Scientist: The target is a secreted bacterial protein, possibly just one domain of it: MKQFFLIVSFIVVAQFASAQKLFSVKYQNQADVKVFVVDYANQADLKVFKVDYSNQAKGNKGLWFFTEYSNQADTSIFFVSYSNQADLKIFFVDYQNQSGWLNNSKKQLLY

The starting binder is a nanobody: EVQLLESGGGLVQPGGSLRLSCAASGRRIDLRAMGWFRQAPGKGREFVATIKRILDRTYYGDSVKGRFTISRDNSKNTAYLQMNSLRAEDTAVYYCAAAERPVLDYDDPESYDYWGQGTQVTVSS

The predicted pose of the binder on its target:
Amino acid sequence: MKQFFLIVSFIVVAQFASAQKLFSVKYQNQADVKVFVVDYANQADLKVFKVDYSNQAKGNKGLWFFTEYSNQADTSIFFVSYSNQADLKIFFVDYQNQSGWLNNSKKQLLY
Amino acid sequence: EVQLLESGGGLVQPGGSLRLSCAASGRRIDLRAMGWFRQAPGKGREFVATIKRILDRTYYGDSVKGRFTISRDNSKNTAYLQMNSLRAEDTAVYYCAAAERPVLDYDDPESYDYWGQGTQVTVSS
């Protein structure tokens, strides 16, 4: 494929990959994935950069877009209060190039 | 389009077991959930069980919890319902259901996009 251009290059992440569009649910039993936000990046399974538009949330590499409605999302999540309740531990980062998986064995939770 | 085909229904004595299967066919699709509902004569549709693709999370209706087990086989897009310790009240048409998006209200039929035609389960002496 012609890198589709631009491939965005370096970026192109697969422009057809469904992005990490997430819906935050109010109740744990509605969630596909339970998430705990850790205090330090080295404790995380995934470093997450929150993007402002859904077309920026490409690939499975921690670029998350939070949807307004559940039918827009790829995955529902619930933020838990304790790490032992979580399926996935994350750390929010301030820049896109800081995002990424630290524990690749958990990538199948989000795609 | 996706088609769901149920199999495994039949006549069984109380206390017996049956295993239902639901095979999804059609274009390649990523089903987020597959589940079972049932409808007995004169009653509304009742939630039986659902399995979500992520983490294989399972959910059961109160009347079947502990007796029925839902499972799936990703390589064949197939869900299974193992029904043990069957009772007369389990007699119903069992419908397979599936969804392409996250299912929040797993016990609500409107959460599901595709439905099978149903398979009859009859529990009688």

Where do they meet?

Colleague: Numbering each chain sequentially, the site includes the target's loop residues Asp32, Asp74 and Asp87, helical Asn29, Gln30 and Leu109, and strand residues Phe23, Lys34 and Thr75. All three of the binder's CDR loops reach it. The complexes are modeled, so every structure and binding outcome here is a prediction rather than a measurement.

Scientist: With the starting nanobody as the working design, what does R32S+R57L+R101K+P102F do?

Colleague: It ranks far lower. The binder's Arg57 in CDR2 forms a salt bridge with the target's Asp87 and a hydrogen bond to the backbone of its Asp32, and a leucine side chain can do neither. Phenylalanine is also much bulkier than the binder's Pro102 in CDR3. The variant has no reliable pose, so these explanations are inferences.

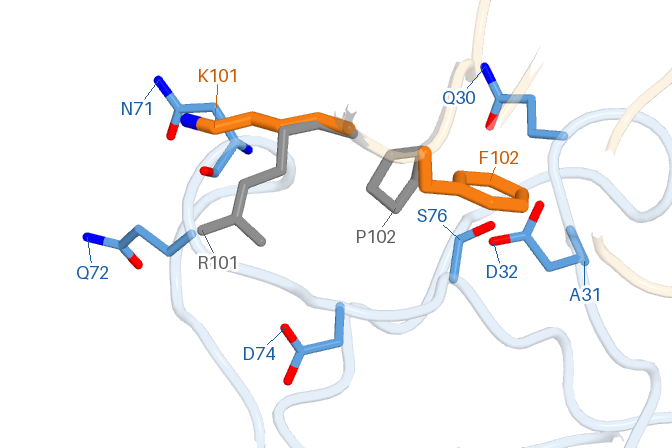
P102F and R101K overlaid on the earlier pose near the target's Asn71 and Asp74, with old side chains gray, new ones orange and target residues blue. Dashes in these pictures mark polar contacts in a single prediction; the description keeps to bonds found in a majority of the models.

Scientist: What about L55Y+R57V+Y59H+Y106Q?

Colleague: The predicted effect is strongly negative. The binder's Leu55 rests against the target's Asp87 and Leu109, where tyrosine may be too large, and valine removes the charge at 57. The two replaced tyrosines only graze the target. With no dependable pose, the causes are hard to separate.

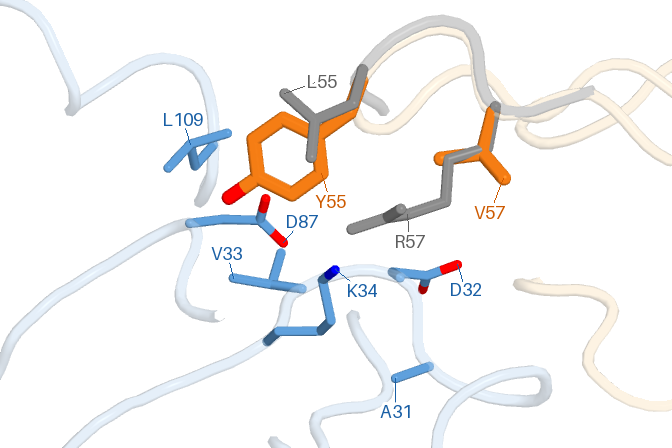
L55Y and R57V overlaid near the target's Asp32, Asp87 and Leu109.

Scientist: And K52Y+L55H?

Colleague: It ranks lower, and its placement is uncertain. The binder's Lys52 in CDR2 pairs with the target's Asp32, a salt bridge that tyrosine cannot make. Histidine also puts a polar ring where leucine meets the target's Leu109.

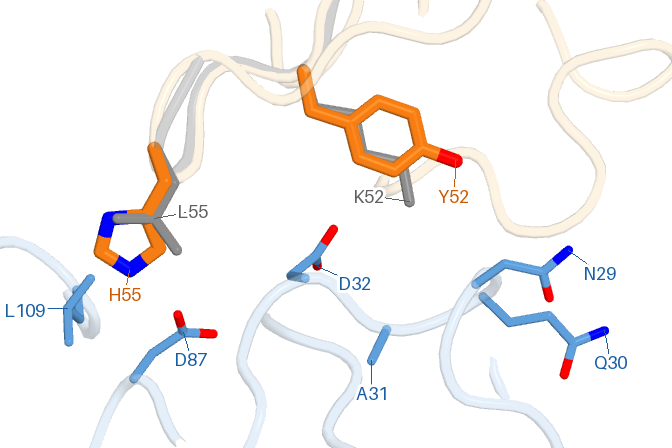
L55H and K52Y overlaid near the target's Asp32 and Leu109.

Scientist: How does R57W+Y106H fare?

Colleague: It is predicted to impair binding severely. No clear pose emerges, but the binder's Tyr106 hardly contacts the target's Asn29, so losing Arg57 is the likelier cause. Tryptophan offers plenty of surface and no charge for the target's Asp87.

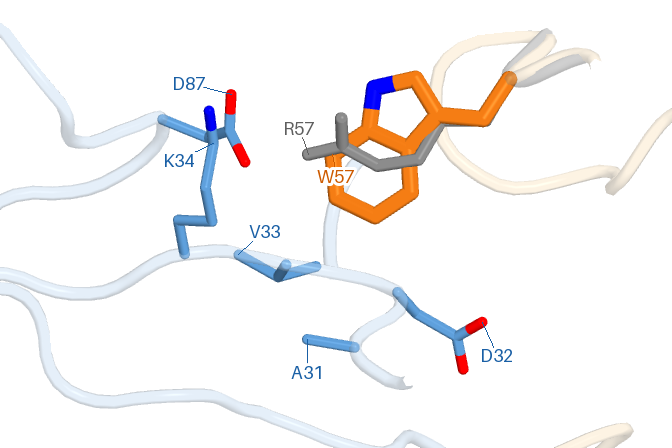
R57W overlaid near the target's Asp32, Lys34 and Asp87.

Scientist: What happens with R32E+L104Y?

Colleague: The predicted effect is negative, with no settled pose. The binder's Arg32 in CDR1 hydrogen-bonds to the backbone of the target's Asp74, and glutamate would bring like charges together there. Tyrosine may also crowd the target's Phe23, Val25, Gln30 and Ser70, which surround the binder's Leu104 in CDR3.

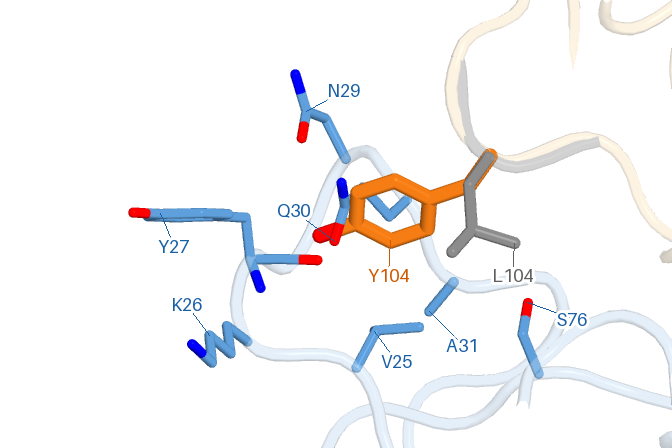
L104Y overlaid near the target's Val25, Gln30 and Ser76.

Scientist: And R32H+R53I+I54L+P102M?

Colleague: This variant ranks lower and cannot be placed confidently. The binder's Pro102 lies against the target's Ala73, Asp74 and Thr75, and flexible methionine may loosen that fit. Histidine shortens the reach toward the target's Asp74, while leucine reshapes the binder's Ile54 contact with the target's Asp32. Any of these could matter.

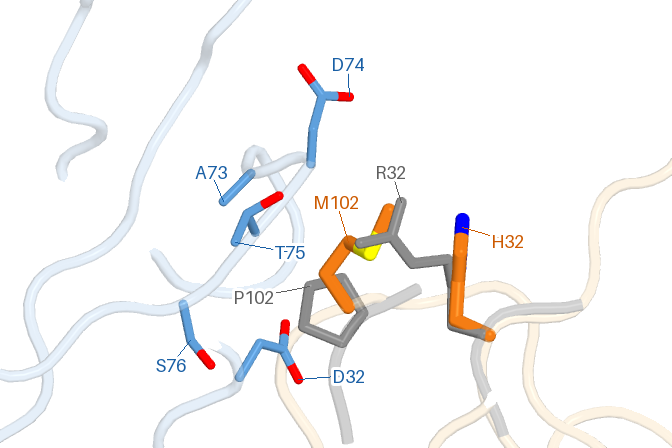
P102M and R32H overlaid near the target's Ala73, Asp74 and Thr75.

Scientist: What does R32K+L55E give?

Colleague: A large negative predicted effect. Lysine retains the positive charge at binder position 32, but glutamate at 55 would sit beside the target's acidic Asp87 and hydrophobic Leu109. That mismatch seems the likelier problem, though there is no trustworthy pose to confirm it.

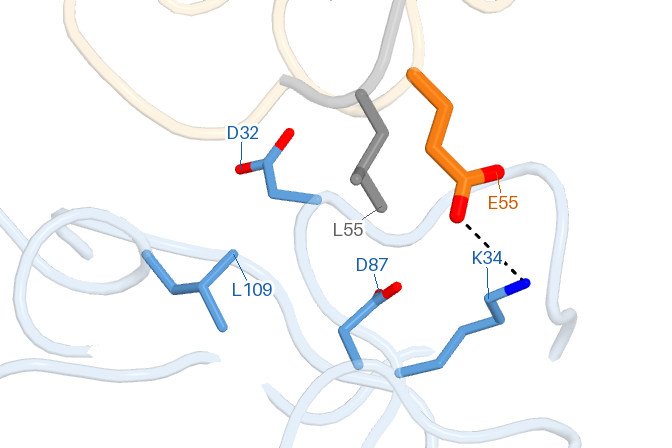
L55E near the target's Asp87 and Leu109.

Scientist: How about K52S+R57L+P102V+D105Y?

Colleague: It ranks far lower, without a convincing pose. The binder gives up both salt bridges, Lys52 to the target's Asp32 and Arg57 to its Asp87, which could be enough to explain the drop. It also loses the rigid proline, while its Asp105 only brushes the target's Gln30.

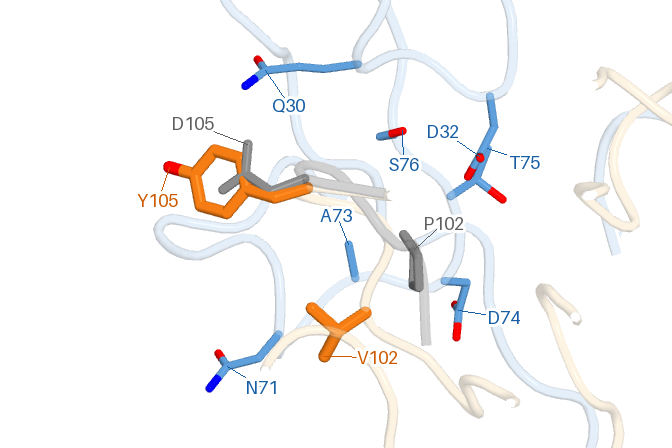
P102V and D105Y overlaid near the target's Gln30, Asp74 and Thr75.

Scientist: What is the outcome for R53W+L104W?

Colleague: It is predicted to impair binding, and its position is unresolved. The binder's Arg53 makes only glancing contact with the target's Tyr111, whereas Leu104 is well surrounded. As with tyrosine, a large ring at 104 may not fit beside the target's Phe23.

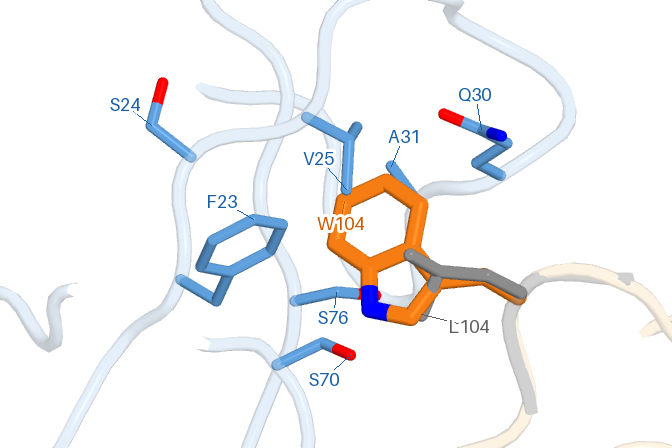
L104W overlaid near the target's Phe23, Val25 and Ser70.

Scientist: And D30T+I54V+L55F+R57Y?

Colleague: The predicted effect is strongly negative, again with no firm pose. The binder's Leu55 and Arg57 both contact the target's Asp87, and two aromatic rings would add bulk while removing the charge pairing. The other mutations cannot be judged separately.

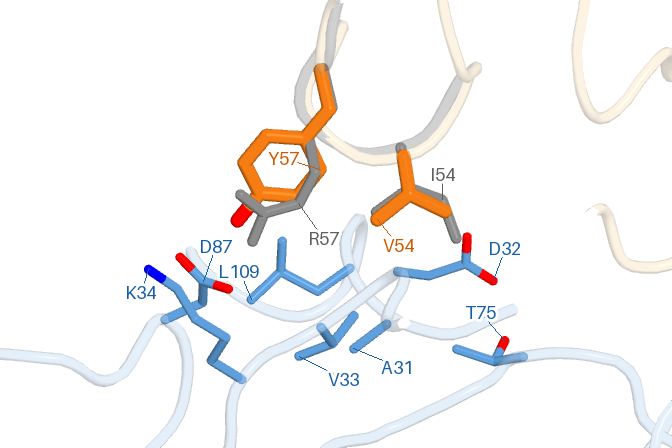
R57Y and I54V overlaid near the target's Asp32, Asp87 and Leu109.

Scientist: What about L31P+L55N+P102A+L104V?

Colleague: It ranks lower, and the pose is doubtful. Alanine and valine shrink two CDR3 side chains that lie against the target, perhaps leaving gaps, and asparagine is a polar partner for the target's Leu109. The binder's Leu31 has no stable contact, though proline could bend CDR1.

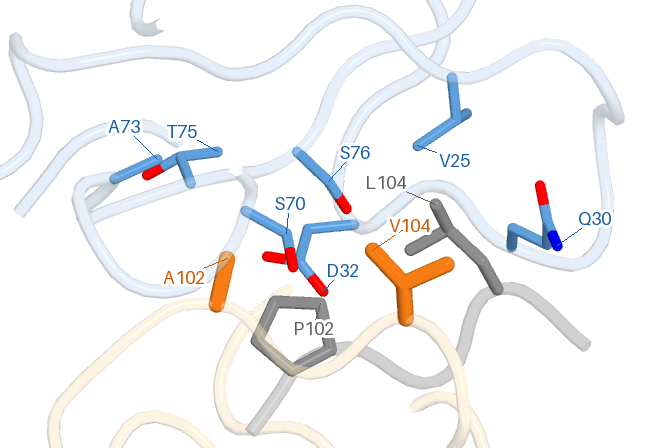
P102A and L104V near the target's Val25, Ser70 and Thr75.

Scientist: How does D30I+L55F+P102H+D105H compare?

Colleague: It ranks far lower and lacks a reliable pose. The binder's two aspartates are peripheral, so suspicion falls on the aromatic rings replacing Leu55 and Pro102, both already snug against the target. The starting nanobody remains the working design.

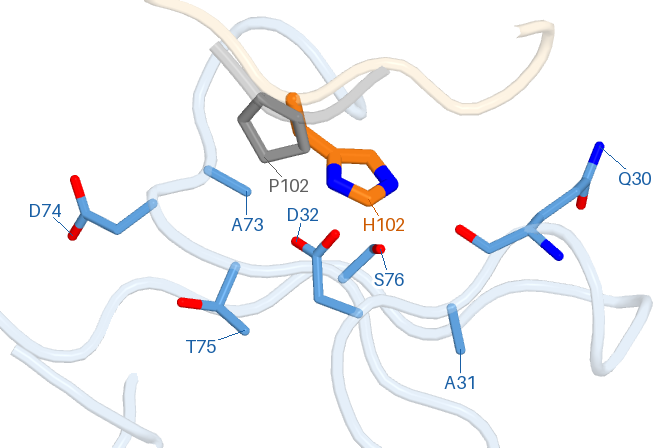
P102H overlaid near the target's Ala73, Asp74 and Thr75.

Scientist: What does K52R+D56L do?

Colleague: It is predicted to improve binding greatly and becomes the working design. The binder's Arg52 keeps the salt bridge with the target's Asp32 and adds hydrogen bonds to the backbone of its Asn29 and Gln30. Arginine's broad guanidinium group can serve several acceptors at once. Position 56 has no lasting contact before or after, so Arg52 probably drives the gain, although it is not isolated. CDR3 contacts shift too, gaining the target's Ser76 and losing its Ala73 and Val25.

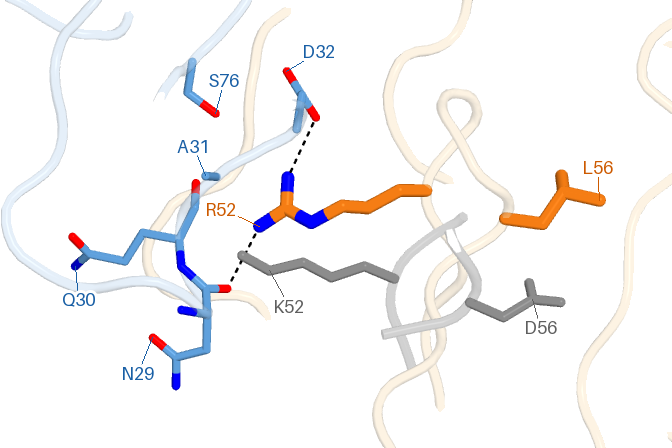
K52R and D56L with the target's Asn29, Gln30 and Asp32.

Scientist: On that background, what about R101F+L104I?

Colleague: The predicted effect is positive, and both mutations carry forward. The binder's Phe101 lies against the target's Asn71, as the arginine did. In the working design, Leu104 contacts the target's Gln30 and Ser70, and isoleucine reaches Phe23 as well, suggesting a better shape at the same size. Elsewhere, the binder's Arg52, Pro102 and Tyr106 pick up contacts with the target's Ala31, Ala73 and Asn29, respectively. Either mutation could be responsible.

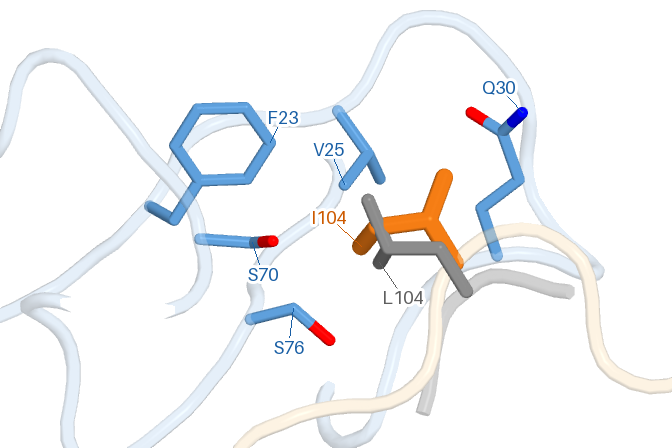
L104I with the target's Phe23, Gln30 and Ser70.

Scientist: And E100R+E110S?

Colleague: It ranks about the same, so the working design is unchanged. Neither CDR3 position holds a contact with the target before or after, and making the binder more positive there shows no clear benefit.

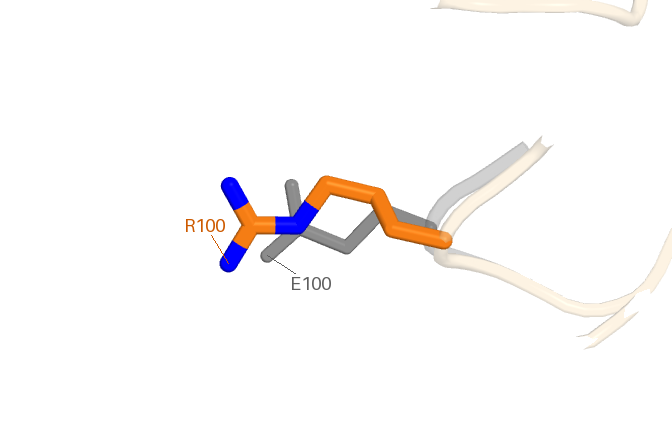
E100R, with no target residue close enough to be drawn.

Scientist: How does D30N+R52P+I54V+P102Q fare?

Colleague: It is predicted to impair binding severely, with no credible pose. Proline at 52 cannot supply the arginine's salt bridge or hydrogen bonds. Glutamine also replaces the binder's Pro102, which now lies along the target from Ala73 to Ser76. Either loss could destabilize the interface.

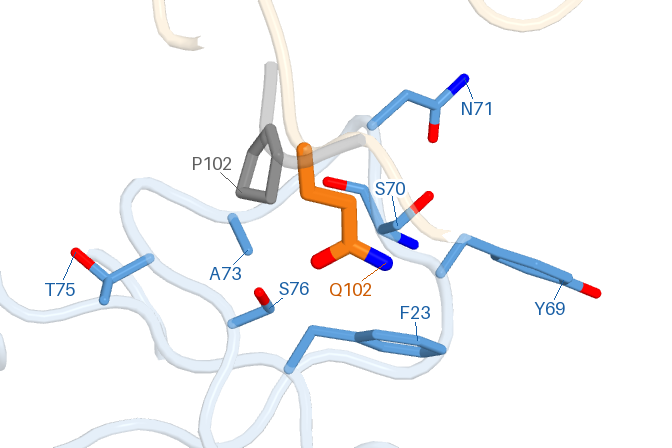
P102Q overlaid near the target's Ala73, Thr75 and Ser76.

Scientist: What happens with R32K+I54V+E100R+E110S?

Colleague: It ranks higher and becomes the working design, with all four mutations kept. The binder's Lys32 preserves the backbone hydrogen bond to the target's Asp74 and now also nestles against that residue. Its Val54 still touches the target's Asp32 and adds a hydrophobic contact with Leu109. E100R+E110S still makes no contact and was neutral alone, which points to R32K, I54V or both. Each appeared in lower-ranking variants, where accompanying mutations may have masked any benefit.

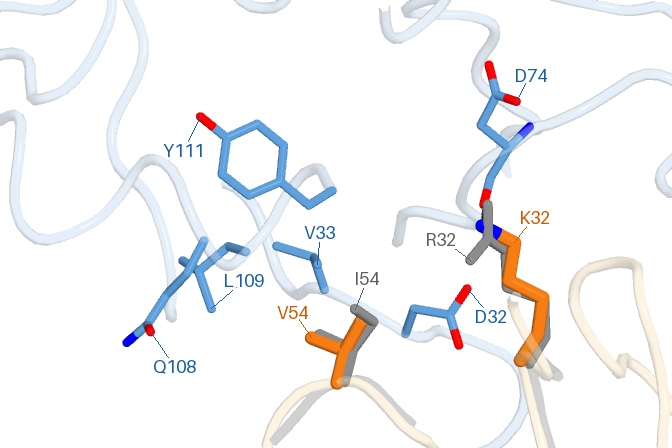
I54V and R32K with the target's Asp32, Asp74 and Leu109.

Scientist: And R52G+Y59N?

Colleague: The predicted effect is strongly negative, and the pose becomes uncertain. Glycine removes the side chain that links the binder to the target's Asn29 through Asp32. By now the binder's Tyr59 also lies against the target's Asn29 and hydrogen-bonds to its backbone, which shorter asparagine may not reach.

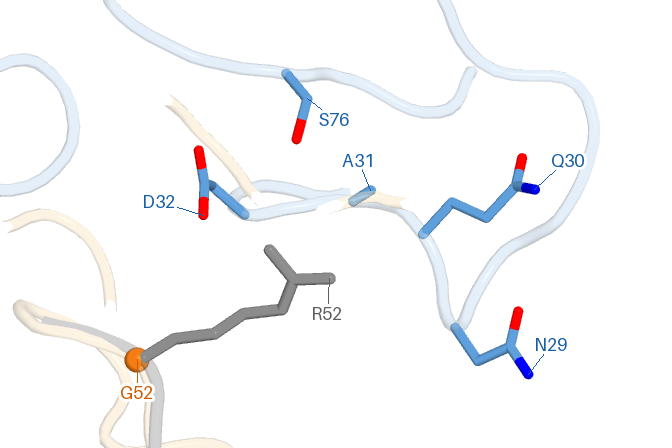
R52G overlaid near the target's Asn29, Gln30 and Asp32.

Scientist: Which design is best overall?

Colleague: The one carrying R32K+K52R+I54V+D56L+E100R+R101F+L104I+E110S. It ranks far higher than the start, with moderate confidence in its modeled interface. Its sequence is: EVQLLESGGGLVQPGGSLRLSCAASGRRIDLKAMGWFRQAPGKGREFVATIRRVLLRTYYGDSVKGRFTISRDNSKNTAYLQMNSLRAEDTAVYYCAAARFPVIDYDDPSSYDYWGQGTQVTVSS

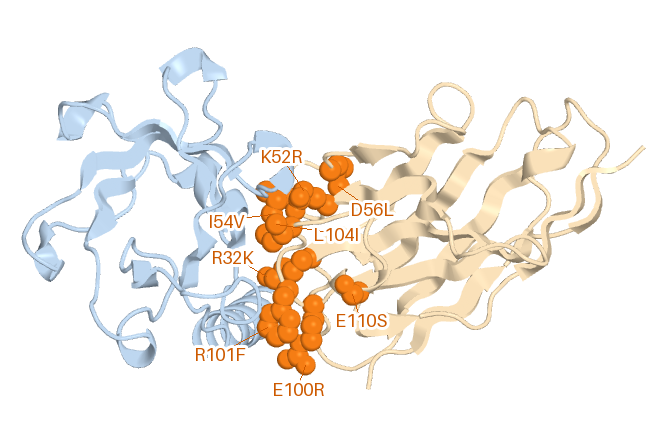
The whole final complex, with the target pale blue, the binder pale orange and side chains that differ from the start as orange spheres.

Scientist: So what does this target want from a binder?

Colleague: The predictions favor positive side chains aimed at its aspartates and nearby backbone. On the binder, that means Arg52 for the target's Asn29, Gln30 and Asp32, Arg57 for its Asp32 and Asp87, and Lys32 for its Asp74. Every variant replacing Arg57 ranks far lower, even though that arginine sits near the target's positive Lys34.

They also favor compact nonpolar side chains: the binder's Val54 and Leu55 against the target's Leu109, Pro102 along its Ala73 to Ser76, and Ile104 against its Phe23. Around these, the binder's Tyr59 and Tyr106 meet the target's Asn29, Phe101 meets its Asn71, and Arg53 hydrogen-bonds to the backbone of its Tyr111.

Since the mutations all come in groups, individual preferences remain inferences. Still, the predictions argue against losing the charge at binder positions 52 or 57, placing acids at 32 or 55, putting large rings at 55 or 104, and replacing Pro102.